Fitting a minibinder to a Lon N-terminal domain

A surface that mixes charged side chains, nonpolar patches and exposed backbone poses a chemical problem: a binder must cover the greasy parts while compensating the polar groups for the water they lose. The target here is a Lon N-terminal domain-containing protein from Bacteriovoracaceae, and its partner is a three-helix minibinder of 63 residues. Every structure and binding outcome below comes from computation rather than experiment.

Target sequence: MNMRTKSLYPYAGQYCPVDIFGYASNGIPGIEIVGVGKYARSMKEKFIYLSRKNKLKFPMKRFVLCVEGELEGKKFKDEEYRYLELPLLLMLWSLTGHLPLQALEDCFAAGKISVEGEVTALELTENQQIALWELFNLNDSQSLKVIAPNKTRVYEEYYHLPFEGLMDSLLINNT

Starting binder: MKTKEELEKKLERKIKILEKIMTGKAIKELAGPKGNPEIVETLKKAQVKNYKEIIEDIKKEIE

A model of the two together, with the target as the first chain:
């Protein structure tokens, strides 16, 4: 099972678009995060913690999450690499089958996730929101499904999927 | 500060988005052909609640 989605992270005063992809395979069970260099371990441990907190039982498979970009050589201020946490977690939980989503290609997510499971979405100015269309070569704002918390004002011009609704779906699907 | 005209155009756009959400088409595509109807409805309800609150906030700002 293979999946792709879209994200952004801030770096050096710019917003860097990235593609995220992942797959599940038969192999040594576990989670592998590729393309984020030294930040992979902290993300992996946070995802394991959040998965256990939500009582998710993972299939005995190898899950690989890949960030297509050049994060490995970058030195981030203020932990801005963490805006990739939301799309990576959503992909993980979709690959494991706990989120009942089949296609993330038309989705965008950028958000930090706390150990309590709360999401802080990446904030964009109005000019940066217009640039989002251009970065992803979109025809209009409604062709991109934006996953973010309720009432995230920077994304109100998009087709907004509330993160809270996805969490409710996670509960229903796994209880 | 936005003008009344700008706020009214914004409100119209949000109402159109809510109308699309009410069809449930995008959520069904996301969940796929084997999607659980209960899950589809849960996601749709969350979207509707979110947009109704946004619409109400815009209406208050127009006042």
């Amino acid at each position: 099972m293979n999946m792709r989605t879209k994200s952004l992270y801030p770096y050096a005063g710019q917003y860097c678009p990235v593609d995220i992809f992942g797959y599940a395979s038969n192999g040594i069970p576990g989670i592998e995060i590729v393309g984020v260099g030294k930040y992979a371990r902290s993300m992996k441990e946070k995802f394991i913690y959040l998965s256990r907190k939500n009582k998710l039982k993972f299939p005995m498979k190898r899950f690989v999450l890949c960030v297509e970009g050049e994060l490995e050589g970058k030195k981030f201020k203020d932990e801005e690499y963490r805006y990739l946490e939301l799309p990576l977690l959503l992909m993980l939980w979709s690959l494991t089958g706990h989120l009942p989503l089949q296609a993330l290609e038309d989705c965008f997510a950028a958000g930090k996730i706390s150990v309590e499971g709360e999401v802080t979405a990446l904030e964009l100015t109005e000019n940066q929101q217009i640039a989002l269309w251009e970065l992803f070569n979109l025809n209009d704002s409604q062709s991109l499904k934006v996953i973010a918390p309720n009432k995230t004002r920077v994304y109100e011009e998009y087709y907004h999927l509330p993160f809270e609704g996805l969490m409710d779906s996670l509960l229903i699907n796994n209880t | 500060m936005k003008t009344k005209e700008e706020l009214e155009k914004k409100l119209e756009r949000k109402i159109k988005i809510l109308e699309k959400i009410m069809t449930g088409k995008a959520i069904k595509e996301l969940a796929g052909p084997k999607g659980n109807p209960e899950i589809v409805e849960t996601l749709k309800k969350a979207q509707v609640k979110n947009y109704k609150e946004i619409i109400e906030d815009i209406k208050k700002e127009i006042e």

All target residues named here are numbered 100 or above, so lower numbers belong to the binder. Each trial modifies the current lead, the best design so far.

Trial 1 makes the substitutions Lys10→Arg and Leu43→Glu. Lys10 forms a salt bridge with the target's Glu156, and Leu43 rests against Gly165 and Leu166. The binder carrying both is predicted to underperform the starting design, which remains the current lead. No reliable pose emerges, but burying a carboxylate on a nonpolar patch plausibly costs more than exchanging two positive residues.

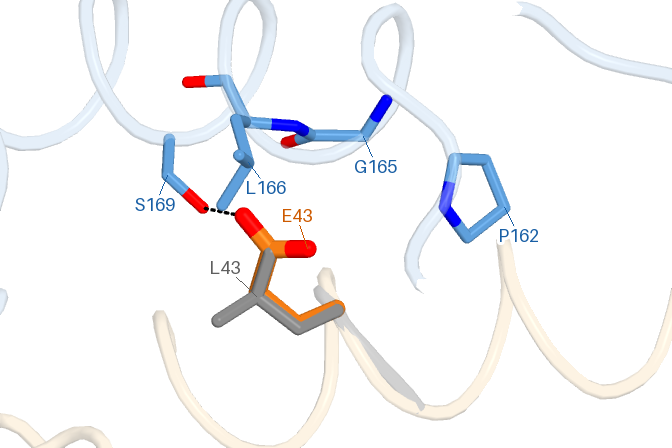
Leu43→Glu beside Gly165 and Leu166, with the old side chain gray, the new one orange and target residues blue. Here and below, any dashes link polar atoms that lie close in one sampled model; some don't hold up in repeat predictions, and the text doesn't count them.

Trial 2 pairs Leu30→Arg with Ile54→Leu. Leu30 touches Leu101 and Lys145 and shares a backbone hydrogen bond with Gln102, while Ile54 grazes Glu156. With these substitutions, binding is expected to stay about the same, so neither is kept. Arg30 retains the backbone bond and pairs with Asp106, a gain perhaps offset by repulsion from Lys145. Leu54 meets Arg153.

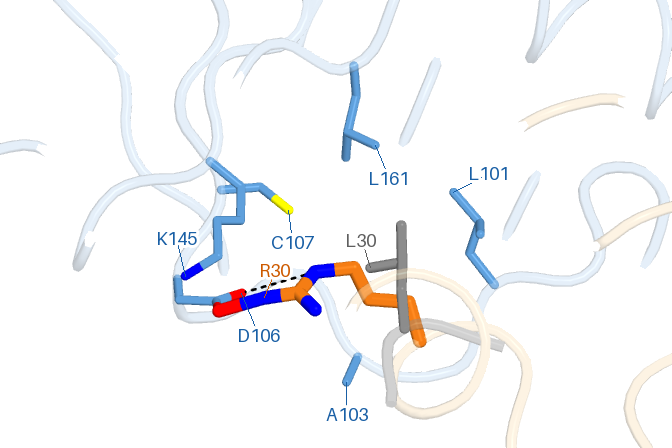
Leu30→Arg among Leu101, Asp106 and Lys145.

Trial 3 combines Ala31→Leu, Thr42→Leu and Gln47→Thr. Ala31 skims Pro100 and Gln102, Thr42 contacts Asp168 and Ile172, and Gln47 hydrogen-bonds to Tyr159 and the His160 backbone. Predicted affinity turns out far higher, and this becomes the current lead. Leu42 additionally reaches Gly165, Leu31 and Thr47 make only light contact, and Leu30 adds a backbone bond to Ala103. More nonpolar surface and less bulk at 47 may seat the helices better, though no substitution can be credited alone.

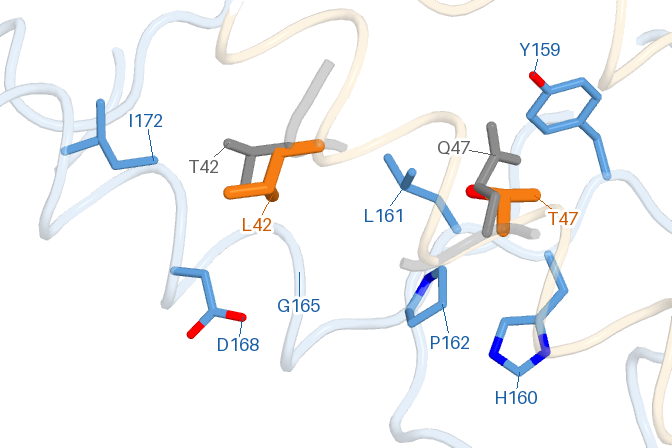
Gln47→Thr and Thr42→Leu with Tyr159, His160, Gly165 and Ile172.

Trial 4 introduces Leu31→Pro and Thr47→Gln, where the existing residues brush the Pro100 loop and the stretch from Tyr159 to Pro162, respectively. The variant loses much of its predicted affinity and is dropped. It has no dependable pose. Since the starting design docks with Gln47, proline distorting helix 2 is a reasonable suspect, although glutamine may share the blame.

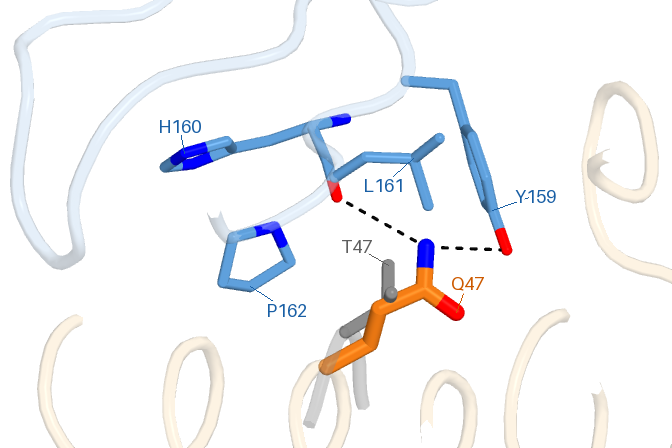
Thr47→Gln near Tyr159, His160, Leu161 and Pro162.

Trial 5 makes Ile17→Met, Ala26→Thr and Leu30→Tyr. Ile17 lies against Gln142 and Glu157, Ala26 touches Tyr159, and Leu30 bonds to the backbone of Gln102 and Ala103. This form is modelled to grip far less tightly and is discarded. Met17 and Thr26 both touch Tyr159, while Tyr30 reaches Cys107, Lys145, Ile147 and Leu161 but loses both backbone bonds. The ring may pull the binder's main chain away from its partners.

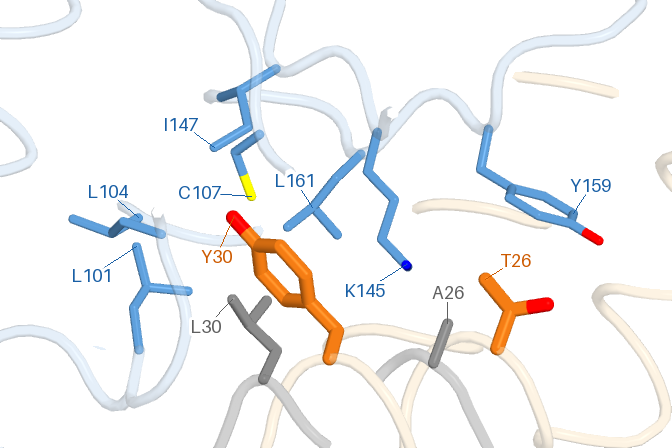
Leu30→Tyr and Ala26→Thr with Cys107, Lys145, Ile147 and Tyr159.

Trial 6 brings Lys20→Phe, Glu29→Asp and Ala46→Leu. Lys20 leans on Gln142, Glu29 grazes Ala103 and Lys145, and Ala46 skims Pro162 and Gly165. The resulting binder is predicted to underperform the current lead. Phe20 contacts Tyr159 instead, and the other two remain marginal. Ile17 loses Gln142 and Leu42 loses Gly165, suggesting that the added bulk unsettles neighbouring contacts.

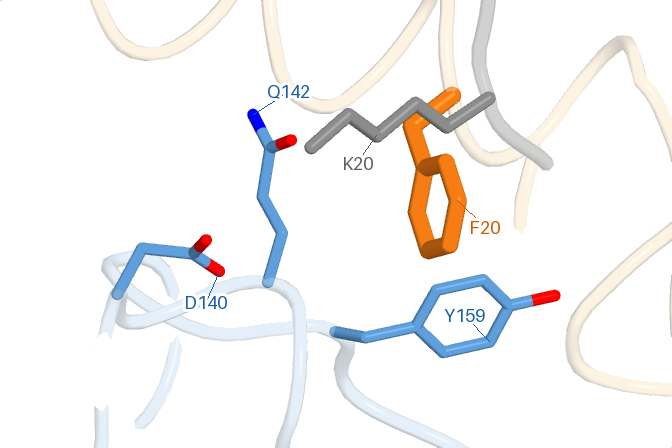
Lys20→Phe near Gln142 and Tyr159.

Trial 7 tests Leu42→Phe, Leu43→Met and Tyr51→Phe. Both leucines cover the target helix around Gly165, and Tyr51 hydrogen-bonds to the backbone of Glu156, Tyr158 and His160. If all three are introduced, computed binding weakens, so the current lead stands. Phe42 only grazes Asp168, Met43 adds Pro162, and Phe51 touches Glu156 without those hydrogen bonds. The missing hydroxyl is a likely cause, though it is not tested alone.

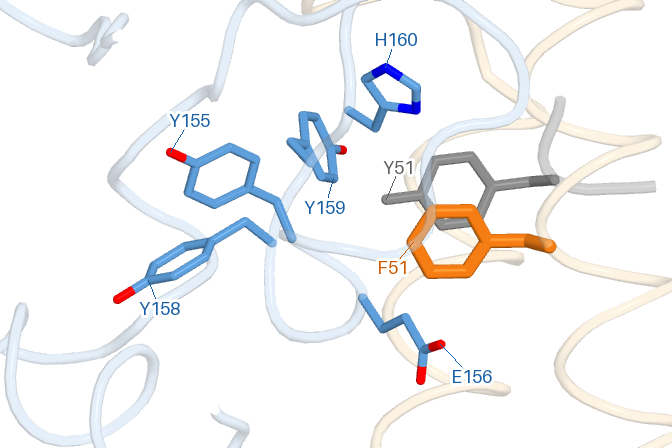
Tyr51→Phe beside Glu156, Tyr158 and His160.

Trial 8 combines Leu30→Ile, Ile39→Tyr and Thr47→Tyr. Leu30 holds the Gln102 loop, Ile39 nestles among Pro100, Ile172 and Asn173, and Thr47 sits lightly by Tyr159. Predicted affinity comes out far lower, and the set is rejected. With no trustworthy pose, crowding by two large rings is only a guess, as is strain from β-branched isoleucine at 30.

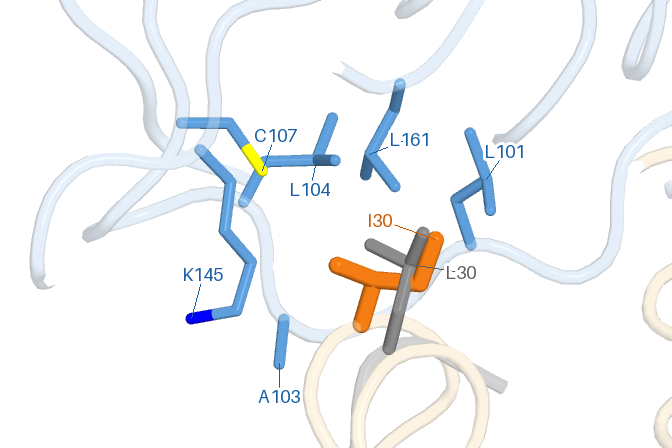
Leu30→Ile with Leu101, Ala103 and Lys145.

Trial 9 makes Lys14→Leu and Ile17→Leu in helix 1. Lys14 touches Glu156 and pairs with Glu157, while Ile17 contacts Gln142 and Glu157. The variant gains predicted affinity and becomes the current lead. Leu14 lies against Glu157 and Leu17 against Gln142, while Ile27 and Thr47 settle onto Leu161 and Pro162, respectively. Leucine's preference for helices and this adjusted packing may outweigh the lost salt bridge.

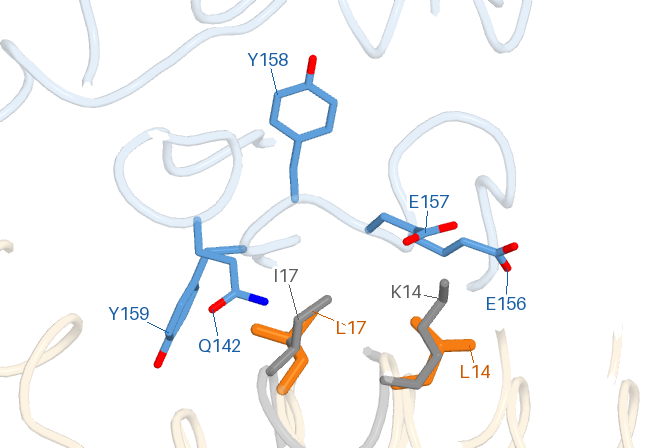
Ile17→Leu and Lys14→Leu with Gln142, Glu156 and Glu157.

Trial 10 applies Ile21→Ala and Ala26→Glu to two residues that both contact Tyr159. This form is predicted to grip more tightly and takes over as the current lead. Ala21 recedes from the ring, Glu26 spans Tyr159 and Lys145, and Glu29 gains a salt bridge to Lys145. An acidic helix 2 plausibly suits that lysine, although the benefit could equally come from redistributing bulk around Tyr159.

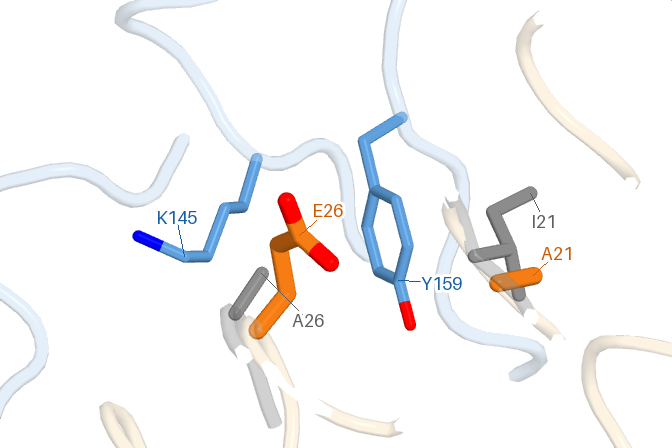
Ala26→Glu and Ile21→Ala beside Lys145 and Tyr159.

Trial 11 pairs Lys10→Met with Leu42→Phe. Lys10 bridges Glu126 and Glu156, and Leu42 covers Asp168 and Ile172. The binder carrying both matches the current lead in predicted binding and does not replace it. Met10 touches Glu156, and Phe42 adds Ser169. Either the salt bridges contribute little or the new packing compensates for them.

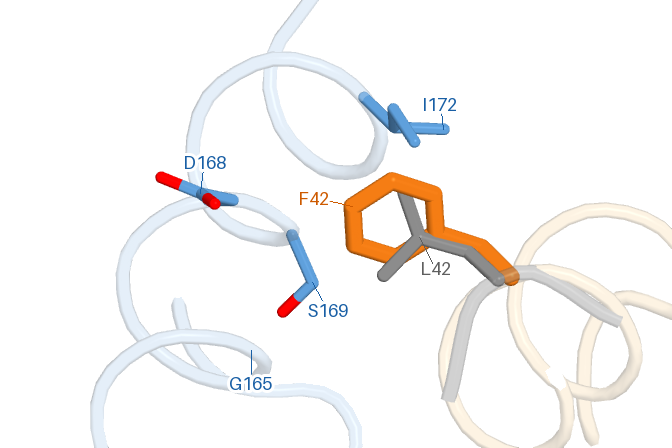
Leu42→Phe with Asp168, Ser169 and Ile172.

Trial 12 makes Tyr51→Trp and Ile58→Leu. Tyr51 bonds to the Tyr158 and His160 backbone, whereas Ile58 hardly reaches Arg153 and Glu156. With both introduced, binding is expected to weaken sharply, and they are dropped. The variant cannot be placed with confidence. Tryptophan is larger and, like phenylalanine, lacks the hydroxyl, which again suggests a specific need for tyrosine.

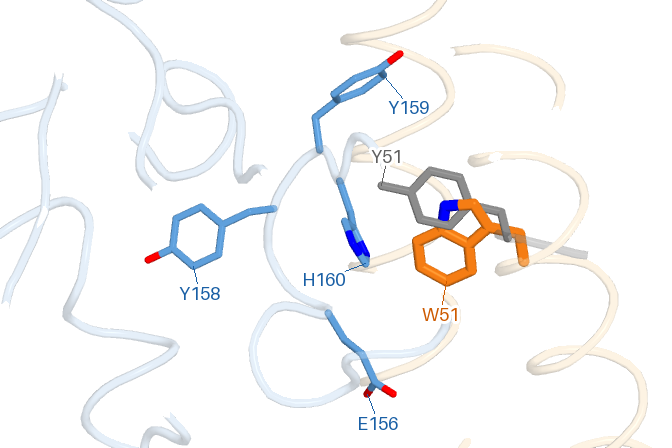
Tyr51→Trp, laid onto the earlier design's pose, near Tyr158 and His160.

Trial 13 tests Asn50→Asp and Ile54→Leu. Asn50 hydrogen-bonds to His160 and the Lys151 backbone, and Ile54 lies across Lys151 and Arg153. Computed affinity turns out lower, leaving the current lead in place. Asp50 keeps the same partners, while Leu54 loses Lys151. The contacts explain little, but Leu54 appears tolerated in trial 2, so the cost may lie in partly burying a charge at 50.

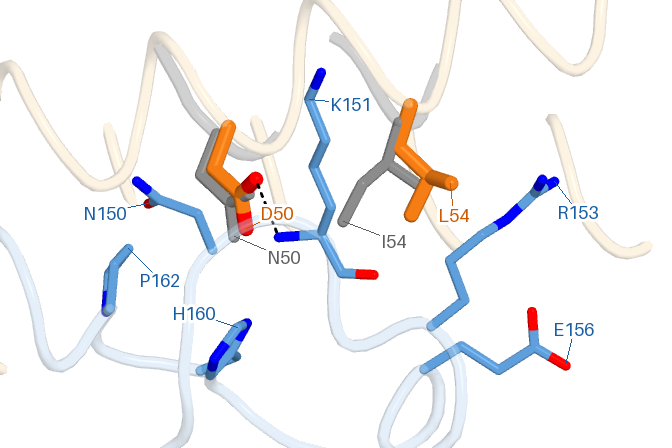
Asn50→Asp and Ile54→Leu with Lys151, Arg153 and His160.

Trial 14 introduces Glu26→Gln and Leu31→Met. Glu26 rests on Lys145 and Tyr159, and Leu31 on Pro100. The variant keeps about the same predicted affinity and is not adopted. Both replacements preserve those contacts, suggesting that shape matters more than charge at 26.

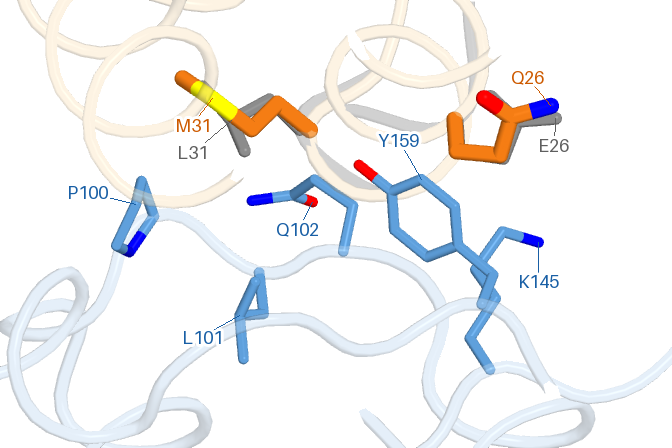
Glu26→Gln and Leu31→Met with Pro100, Lys145 and Tyr159.

Trial 15 makes Arg13→Met and Glu38→Asn. Arg13 forms a salt bridge with Glu157, and Glu38 touches Ile172. This form is modelled to grip about as tightly, so the current lead stays. Met13 still lies against Glu157, while Asn38 has no stable partner. Both original contacts seem dispensable, perhaps because they are exposed to water.

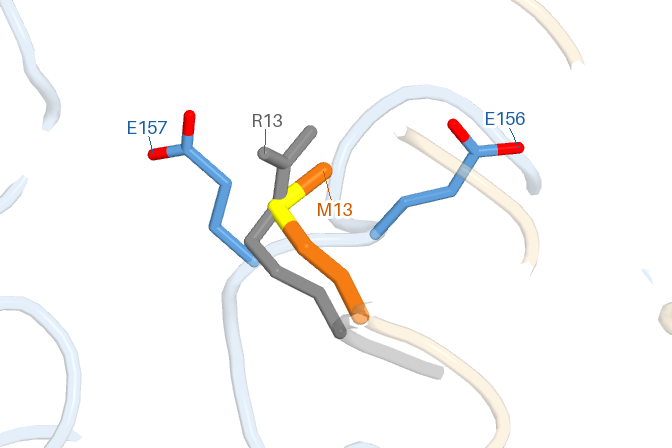
Arg13→Met beside Glu156 and Glu157.

Trial 16 combines Leu14→Pro and Leu31→Phe, replacing leucines that touch Glu156 and Pro100, respectively. This binder is predicted to underperform the current lead and is set aside. Phe31 adds Leu101, but Pro14 makes no lasting contact, and the Lys10–Glu156 and Glu29–Lys145 salt bridges disappear. Proline cannot donate a backbone hydrogen bond and probably disturbs helix 1, though Phe31 may contribute.

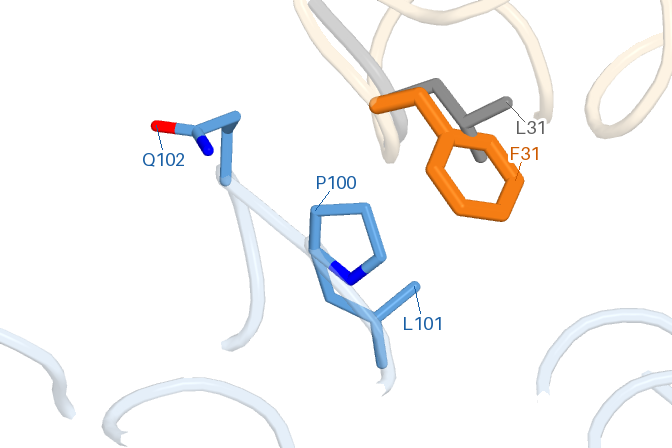
Leu31→Phe near Pro100, Leu101 and Gln102.

Trial 17 brings Arg13→Ser and Leu17→Gln. Arg13 pairs with Glu157, and Leu17 leans on Tyr158. If both are made, predicted binding stays about the same, and neither is carried forward. Ser13 scarcely reaches the target, while Gln17 hydrogen-bonds to the Glu157 backbone, possibly making up for lost packing.

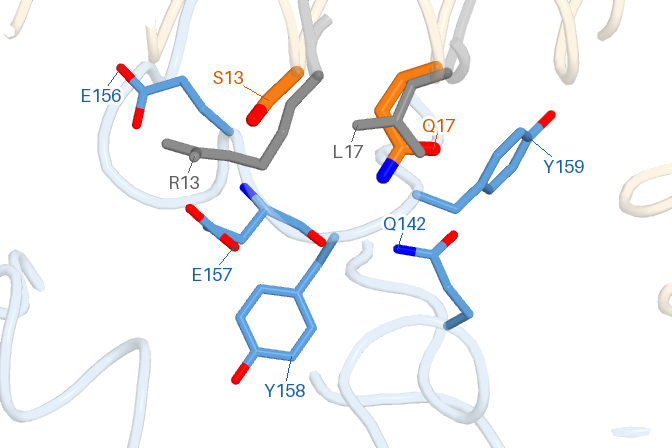
Leu17→Gln and Arg13→Ser with Glu156, Glu157 and Tyr158.

Trial 18 pairs Glu26→Gln with Ile54→Val. Glu26 contacts Lys145 and Tyr159, and Ile54 contacts Lys151 and Arg153. Computed affinity turns out essentially unchanged, and the current lead is retained. All those contacts persist, so a smaller β-branched side chain appears sufficient at 54.

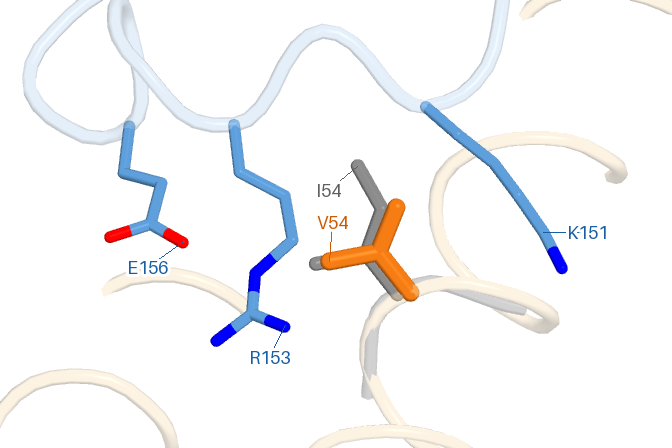
Ile54→Val beside Lys151 and Arg153.

The best design is that of trial 10, predicted to bind far better than the start, with a confidently modelled interface. It carries Lys14→Leu, Ile17→Leu, Ile21→Ala, Ala26→Glu, Ala31→Leu, Thr42→Leu and Gln47→Thr.

Final binder: MKTKEELEKKLERLIKLLEKAMTGKEIKELLGPKGNPEIVELLKKATVKNYKEIIEDIKKEIE

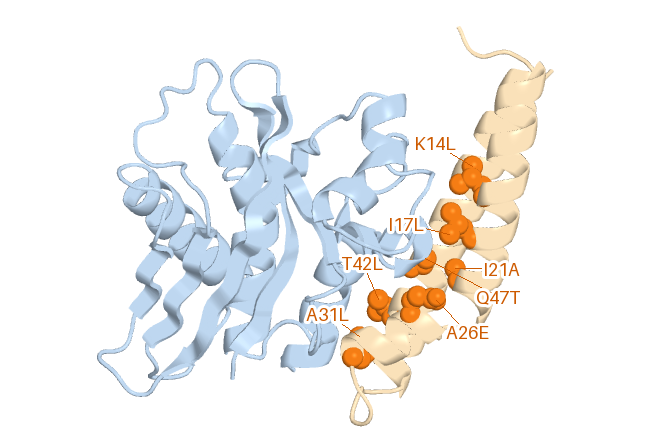
The whole final complex, with the target pale blue, the binder pale orange and side chains that differ from the start as orange spheres.

The predictions favor a binder that satisfies this target's exposed backbone: Leu30 pairing its main chain with Gln102 and Ala103, Tyr51 bonding to Tyr158 and His160, and neutral Asn50 bonding to Lys151. Around these, they favor nonpolar side chains at 39, 42 and 43 against the target helix, leucine or methionine at 31, a compact threonine at 47, and isoleucine or valine at 54. Leucines at 14 and 17 help as a pair, as does alanine at 21 with glutamate or glutamine at 26. The charges at 10, 13 and 38 appear negotiable.

Because every substitution comes with companions, the cautions are inferences. The predictions argue against proline in the helices, acidic residues at 43 or 50, aromatic rings at 30, 39 or 47, and replacing Tyr51. Extra side-chain contact seems a poor trade when it costs a hydrogen bond at one of the backbone anchors.